Side-chain edits in a nanobody against an archaeal DUF357 protein

The target is a DUF357 domain-containing protein from Archaea: MEEELREETIKWLERIKKKKFRAKNGFEDFERNIRAYISDSEYFLRKNDLIRAFECVVWAWAWLEIGKEYGFLEVEE

The starting nanobody, numbered sequentially rather than by an antibody scheme, is: QLQLVESGGGLVQAGGSMRLSCAASRNIYTYIMGWHRQAPGKQRELVAKILQDFTIYADSVKGRFTISRDNTKNTVYLQMNSLKVEDTAVYYCAAYNPLLKKTYWGQGTQVTVSS

A model of the two together, with the target as the first chain:
């Protein structure tokens, strides 16, 4: 259970860190927010707070999808 | 697994107000929550969605409807004001998991706006 949560968190962190995305002009705070969630997820992993680590990476992915869908970000496939 | 139950629907006169609730069976912190609606003979359409404090509305409801959430109660709300006959539909609560790309749906609640 706990080890599975760590593995899932690491998997999704590795995937989002390989994503190339950039904010369009005027949406720079959007990009910074995503990168902050990635950083927070890594921080919580180091502290063995696996629940918060997982929540942060899920939020990073959710914001990335919103940014792509509504044109706030340019995201490479 | 994740269950969503809508409530608060019913009959209301045009110009009136109504508040819908969606109770979730589990923590909804990490879901993109939303409301969709489906009028007879039409496709289901987005009404509103919310991630944390960020909200998006369909143009047809902007300024009249407000989505909100209370994570301590695992509940999402849709406040509907200045209702029009064209708002008549079954309203569905939705929870989207961005990792699995999966949407969980409630059974819906009927909203009928009479002239």
């Amino acid at each position: 259970m706990e080890e599975e949560l760590r593995e899932e968190t690491i998997k999704w962190l590795e995937r989002i860190k390989k994503k190339k995305f950039r904010a369009k002009n005027g949406f720079e705070d959007f990009e910074r927010n995503i990168r902050a969630y990635i950083s927070d997820s890594e921080y919580f992993l180091r502290k063995n707070d696996l629940i918060r680590a997982f929540e942060c990476v899920v939020w990073a992915w959710a914001w990335l999808e919103i940014g792509k869908e509504y044109g706030f970000l340019e995201v490479e496939e | 697994q994740l269950q969503l139950v809508e409530s608060g629907g019913g009959l209301v006169q045009a110009g009136g107000s109504m508040r819908l609730s969606c109770a979730a069976s589990r923590n909804i912190y990490t879901y993109i929550m939303g409301w969709h609606r489906q009028a007879p003979g039409k496709q289901r359409e987005l009404v509103a969605k919310i991630l944390q404090d960020f909200t998006i509305y369909a143009d047809s409801v902007k300024g009249r409807f407000t989505i909100s959430r209370d994570n301590t109660k695992n509940t999402v709300y849709l406040q509907m004001n200045s209702l029009k006959v064209e708002d008549t539909a079954v309203y569905y609560c939705a929870a989207y998991n961005p990792l699995l790309k999966k949407t969980y749906w409630g059974q819906g609640t009927q909203v009928t706006v009479s002239s």

Every structure here is predicted, and every outcome is computed from the modelled interface rather than measured.

Would ordering Leu51Thr give a better binder than the starting design? No, a far worse one is predicted. Leu51, in the binder's CDR2, rests against target Ala62 and Trp63, whereas the threonine variant cannot be placed reliably on the target. A shorter, more polar side chain probably covers this hydrophobic patch poorly. The starting design remains the baseline.

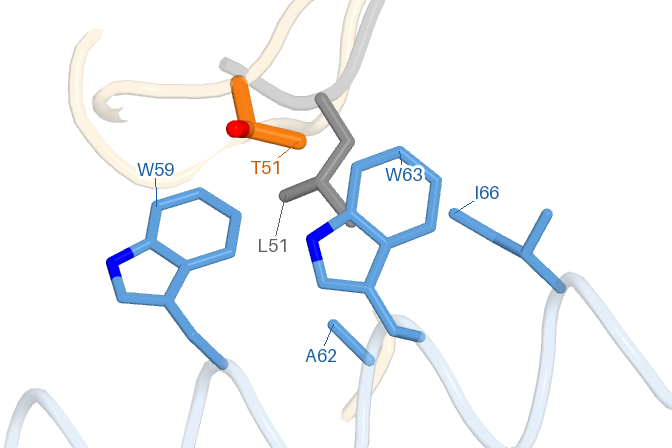
Leu51Thr near target Trp59, Ala62, Trp63 and Ile66, with the old side chain gray, the new one orange and target residues blue. The close-ups each come from a single predicted structure, whose polar contacts are dashed; only those that persist from model to model count as bonds in the text.

Is the variant with Thr30Leu and Phe54Tyr a weaker or stronger partner for the target? Stronger, the prediction suggests, and it becomes the baseline. In CDR1, Thr30 touches target Glu55 and Val58; leucine keeps these and also reaches target Phe54 and Trp59. In CDR2, the new tyrosine stays against target Trp63 and Phe72 and trades target Ile66 for Phe30. Binder Tyr29 loses its backbone hydrogen bond to target Trp59. Broader hydrophobic contact may outweigh that loss, though neither edit can be credited alone.

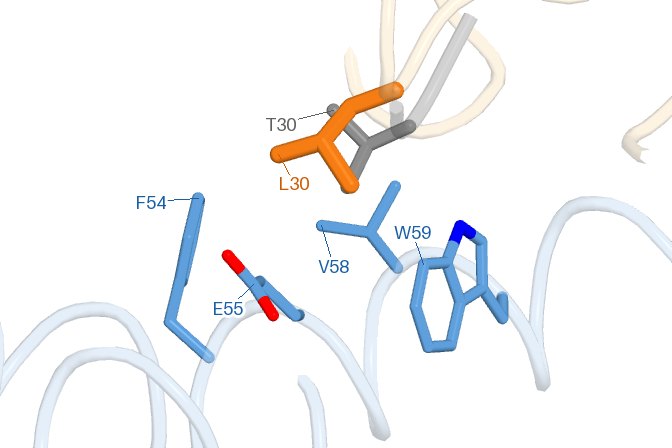
Thr30Leu beside target Phe54, Glu55, Val58 and Trp59.

What would you expect if Lys101Glu were applied to the binder? Expect much weaker binding, so the lysine stays. In CDR3, Lys101 forms a salt bridge with target Glu65, and reversing its charge leaves no convincing model of the complex. Repulsion between the glutamates is a likely cause.

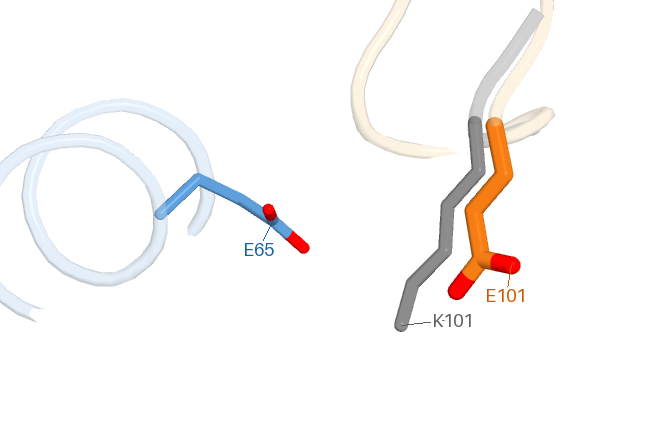
Lys101Glu overlaid on the baseline pose, with target Glu65.

Does combining Ile56Trp with Lys101Arg strengthen or weaken the complex? It greatly weakens the predicted binding, and neither edit is kept. Binder Ile56 lies against target Ile66 and Tyr70, and Lys101 pairs with target Glu65; the variant's contacts are too uncertain to read. Arginine preserves the charge, which casts suspicion on the bulky tryptophan, but either edit could be responsible.

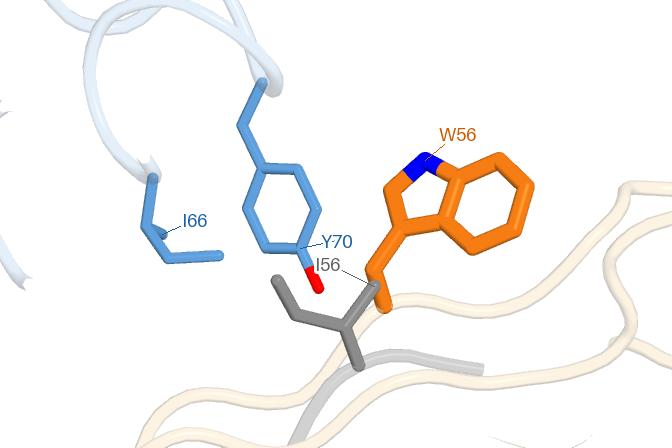
Ile56Trp beside target Ile66 and Tyr70.

Should Pro98Met be considered a gain-of-binding variant? No, it shows a large computed loss and is dropped. Pro98, in CDR3, touches only target Ala62, while methionine also reaches Trp61 and Glu65. Elsewhere, binder Leu51 picks up target Trp59 and Ile66, and binder Ile56 loses its contact with Ile66. These contacts do not explain the loss: touching more of the target need not mean fitting it better.

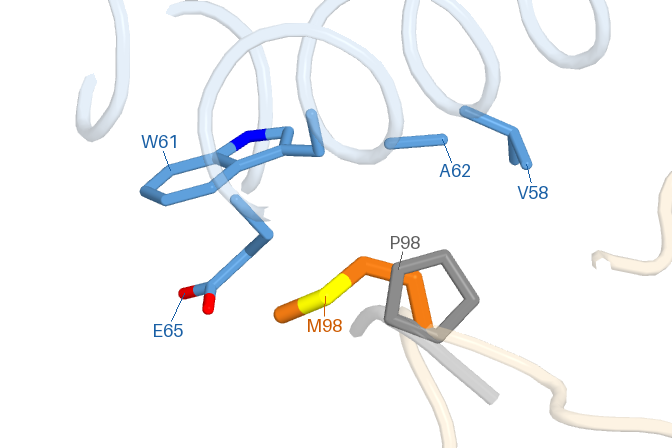
Pro98Met among target Val58, Trp61, Ala62 and Glu65.

Would Leu30Tyr give a better binder than the baseline? No, it is predicted to be far worse, so leucine remains. Binder Leu30 nestles among target Phe54, Glu55, Val58 and Trp59, and with tyrosine no dependable arrangement emerges. A site that accommodates threonine and leucine may lack room for a long, rigid aromatic side chain.

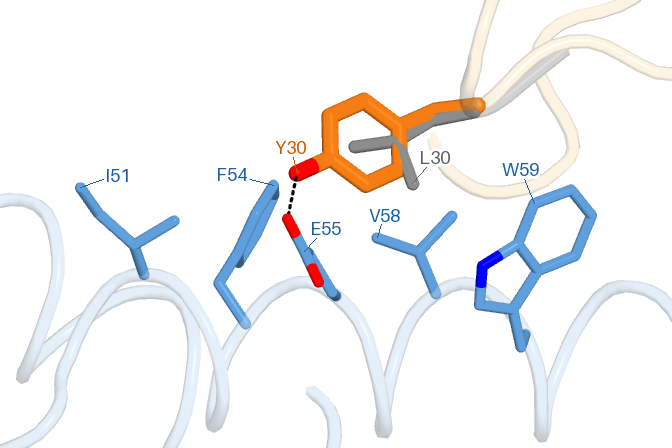
Leu30Tyr among target Ile51, Phe54, Glu55, Val58 and Trp59.

Is the Tyr29Phe variant a weaker or stronger partner? Apparently neither: computed binding is about the same, and the baseline keeps its tyrosine. Either ring at this CDR1 position lies against target Glu55 and Trp59. The ring therefore seems to supply the contact, with little help from the hydroxyl.

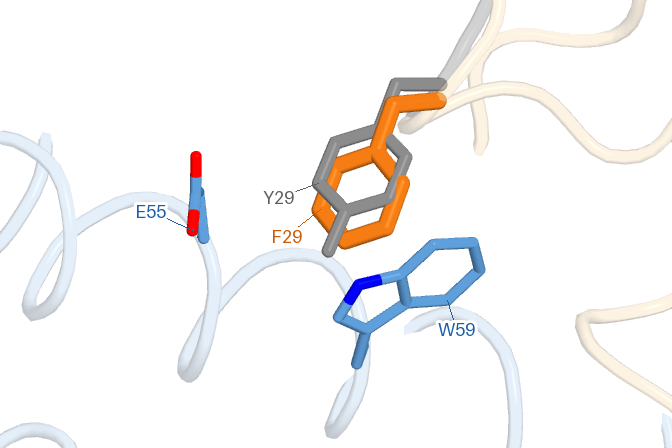
Tyr29Phe beside target Glu55 and Trp59.

What would you expect from testing Lys49Tyr against the target? Expect much weaker binding, so the edit is set aside. In CDR2, Lys49 makes a salt bridge with target Glu69 and leans on Tyr70. The variant has no well-defined position on the target, perhaps because tyrosine both removes the positive charge and adds a broad ring.

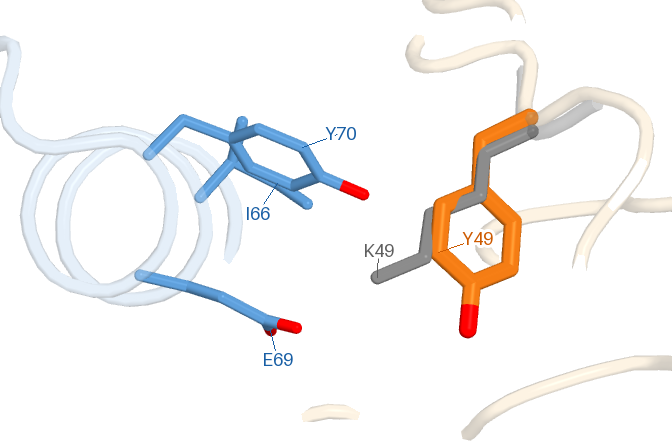
Lys49Tyr near target Ile66, Glu69 and Tyr70.

Do Leu51Tyr and Gln52Leu together strengthen or weaken the complex? They sharply weaken it in the prediction, and the baseline stands. Binder Leu51 covers target Ala62 and Trp63, while Gln52 hydrogen-bonds to target Tyr37 and Trp63 and rests on Trp59 and Trp63. The variant yields no trustworthy contacts. A leucine side chain cannot make those hydrogen bonds, and tyrosine may crowd the target helix, but this round cannot separate the effects.

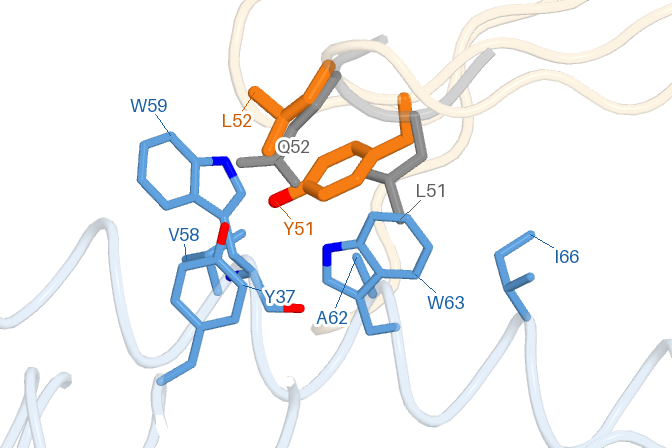
Leu51Tyr and Gln52Leu overlaid on the baseline pose, with target Tyr37, Val58, Trp59, Ala62, Trp63 and Ile66.

Does Leu99Glu count as a gain-of-binding edit? No, predicted binding falls steeply, and leucine is retained. In CDR3, Leu99 sits in a hydrophobic cluster of target Trp12, Phe54, Val58 and Trp61. With glutamate, the binder's placement becomes uncertain, plausibly because burying a charge among these side chains is costly.

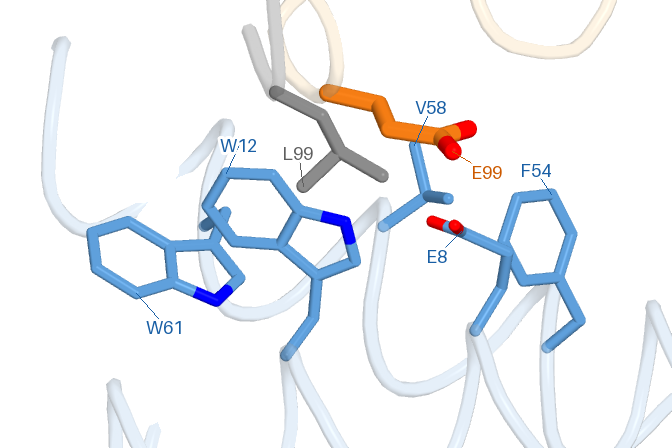
Leu99Glu overlaid on the baseline pose, with target Glu8, Trp12, Phe54, Val58 and Trp61.

Would ordering Gln52Leu with Leu99Gly get you a better binder? No, a far worse one is expected, and both edits are discarded. The pair removes the amide that bonds to target Tyr37 and Trp63, along with the side chain that contacts target Trp12, Phe54, Val58 and Trp61. No reliable complex is found. Both losses may matter, and glycine could also loosen CDR3.

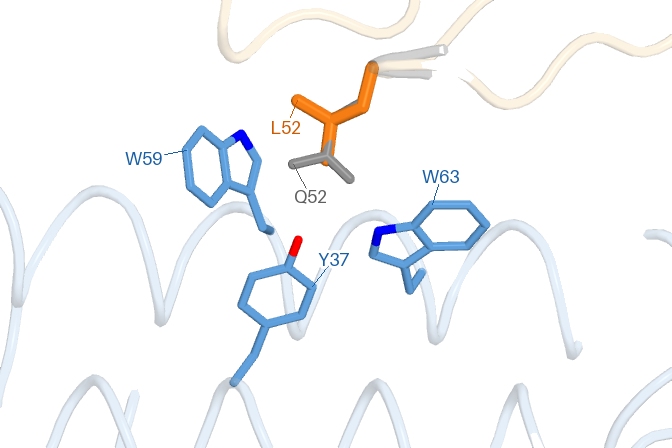
Gln52Leu overlaid on the baseline pose, with target Tyr37, Trp59 and Trp63.

Does Lys49Asn make the binder a weaker or stronger partner? Weaker, it appears from the model, so lysine stays. Asparagine hydrogen-bonds to target Tyr70, and binder Leu46 gains contact with that same residue, but the salt bridge to target Glu69 is gone. The loss is milder than with tyrosine, suggesting that a small polar residue fits here without fully replacing the charge.

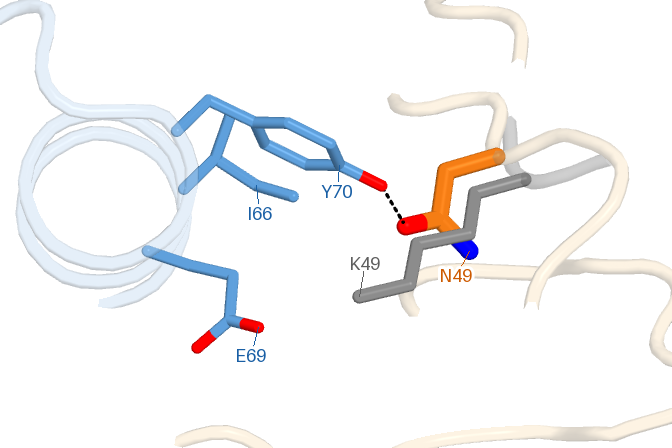
Lys49Asn near target Ile66, Glu69 and Tyr70.

What should happen if Lys49Trp and Tyr54Trp are applied together? Expect a large drop in binding, which leaves the baseline unchanged. Binder Lys49 engages target Glu69 and Tyr70, and binder Tyr54 sits among target Phe30, Trp63 and Phe72. Neither tryptophan can be located with confidence. Losing the salt bridge would fit the other results at position 49, so the effect of Tyr54Trp itself remains unknown.

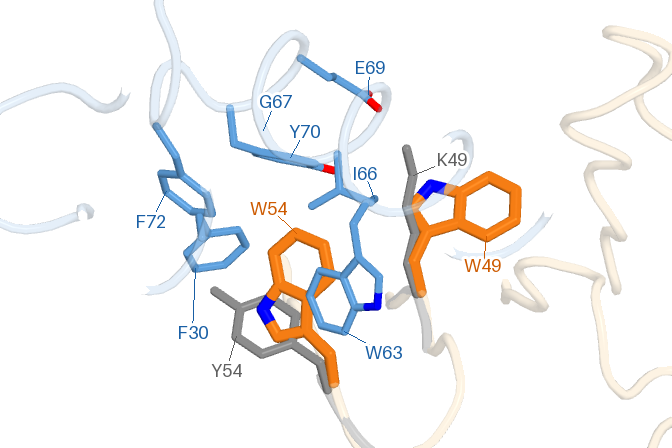
Tyr54Trp and Lys49Trp overlaid on the baseline pose, with target Phe30, Trp63, Ile66, Gly67, Glu69, Tyr70 and Phe72.

Does Ile32Tyr with Leu51Met strengthen or weaken the complex? It greatly weakens the modelled complex and is not carried forward. Binder Ile32, in CDR1, touches target Ala62 and Ile66, while binder Leu51 meets the same alanine and Trp63. The variant settles into no clear binding mode. Alanine lets a partner come close to the helix, so larger or longer side chains may not fit, though the blame cannot be assigned to either edit.

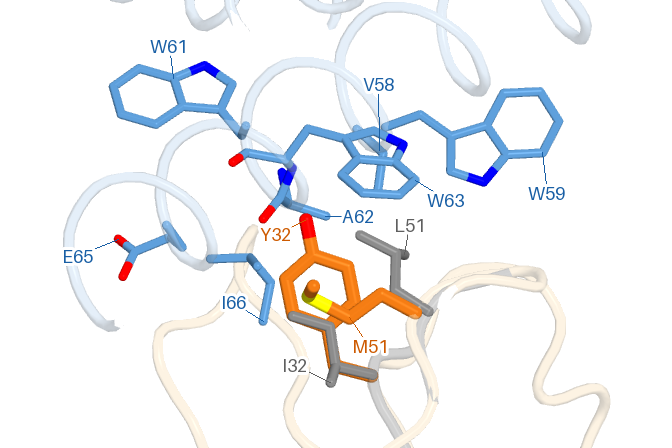
Ile32Tyr and Leu51Met overlaid on the baseline pose, with target Val58, Trp59, Trp61, Ala62, Trp63, Glu65 and Ile66.

Should Pro98Val be considered a gain-of-binding variant? Yes, it gains predicted binding and becomes the baseline. Where proline touches only target Ala62, valine adds Trp61 and Glu65. Methionine reaches those same residues yet fares far worse than proline, so the contacts alone cannot account for the gain. Compact, branched valine may fill the space without the shifts in CDR2 contacts that accompany methionine.

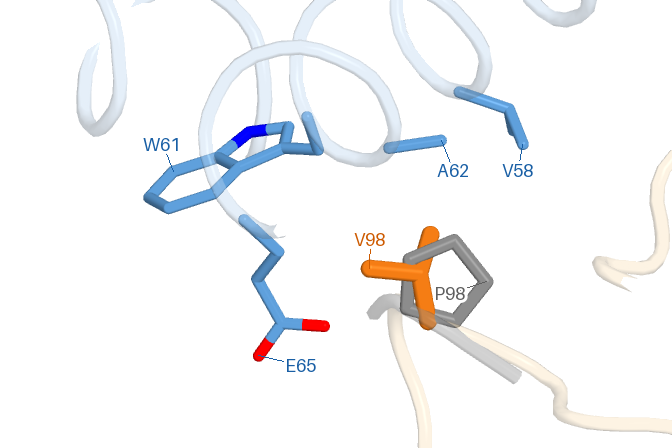
Pro98Val among target Val58, Trp61, Ala62 and Glu65.

Would Tyr54Leu with Val98Pro give a better binder than this baseline? No, the prediction is far worse, and neither edit is adopted. Binder Tyr54 contacts target Phe30, Trp63 and Phe72, and Val98 contacts target Trp61, Ala62 and Glu65; the variant has no credible placement. Restoring proline presumably gives back the recent gain. However, the previous baseline forms a defined complex with proline, which points to the loss of the aromatic ring as a further cost.

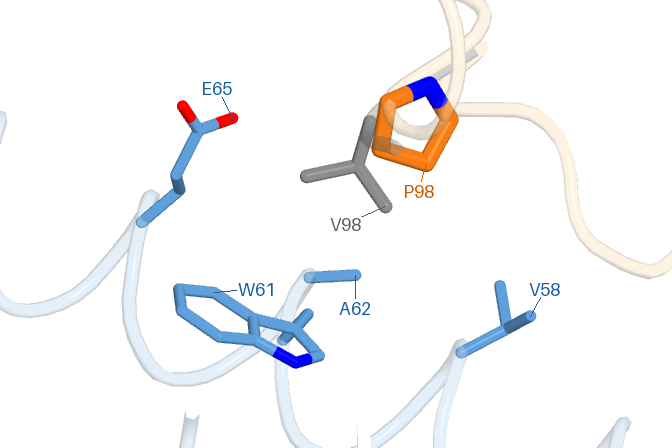
Val98Pro overlaid on the baseline pose, with target Val58, Trp61, Ala62 and Glu65.

Is the variant with Tyr54Phe and Lys101Gly a weaker or stronger partner? Weaker, according to the prediction, so the baseline holds. Phenylalanine keeps the contacts with target Phe30, Trp63 and Phe72 and adds Ile66. Binder Lys101 only grazes target Glu65 in this baseline, and glycine makes no consistent contact. The contacts offer little explanation; the missing hydroxyl, the lost charge or a more flexible CDR3 could each contribute.

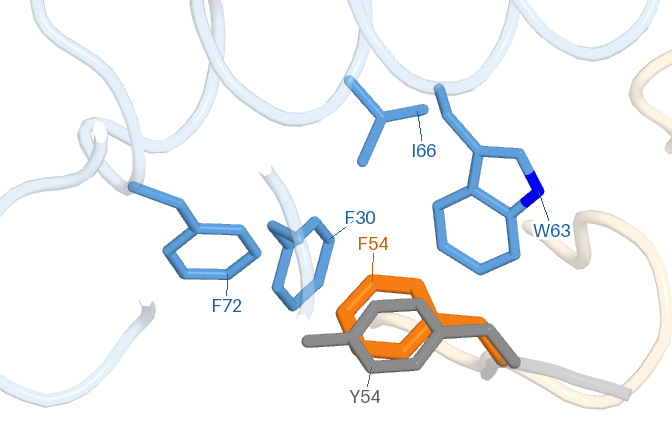
Tyr54Phe among target Phe30, Trp63, Ile66 and Phe72.

What would you expect from Leu99Glu now that the binder carries Val98? Expect much weaker binding again, so leucine stays. This time the complex can be read: glutamate still touches target Trp12 and Phe54, but loses Val58 and Trp61 and lies near the like charge of target Glu8. Binder Val98 gains target Trp12, while binder Leu30, Lys49 and Tyr96 lose their packing against target Phe54, Tyr70 and Glu65, respectively. Repulsion and poorer hydrophobic cover seem to unsettle the wider interface.

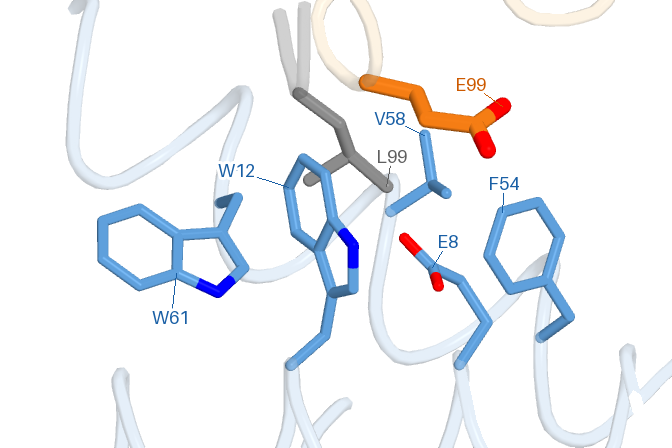
Leu99Glu among target Glu8, Trp12, Phe54, Val58 and Trp61.

The best design in the series carries Thr30Leu, Phe54Tyr and Pro98Val. It is predicted to bind far better than the start, with moderate confidence in its modelled interface. Its sequence is: QLQLVESGGGLVQAGGSMRLSCAASRNIYLYIMGWHRQAPGKQRELVAKILQDYTIYADSVKGRFTISRDNTKNTVYLQMNSLKVEDTAVYYCAAYNVLLKKTYWGQGTQVTVSS

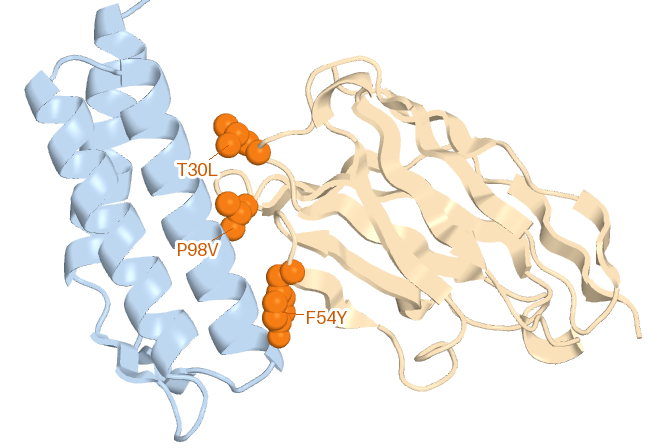
The whole final complex, with the target pale blue, the binder pale orange and the side chains that differ from the start as orange spheres.

The predictions favor a binder that covers the target's hydrophobic helical face with aliphatic side chains of modest size. Binder Leu30 and Leu99 share target Phe54 and Val58, while binder Ile32, Leu51 and Val98 surround target Ala62, and binder Ile56 meets target Ile66 and Tyr70. An aromatic ring is favored at binder position 54, against target Phe30, Trp63 and Phe72. At binder position 29, tyrosine and phenylalanine serve about equally.

Among polar contacts, the predictions favor a positive Lys49 opposite target Glu69. They also support keeping binder Gln52 for its hydrogen bonds to target Tyr37 and Trp63, although it is only edited in combination, and keeping Lys101 near target Glu65. Binder Tyr96 hydrogen-bonds to that glutamate but is never varied. The predictions disfavor glutamate at binder positions 99 and 101, threonine at 51, methionine at 98 and tyrosine at 30 or 49. On the less certain evidence of paired edits, they also disfavor large rings at 32, 51 and 56.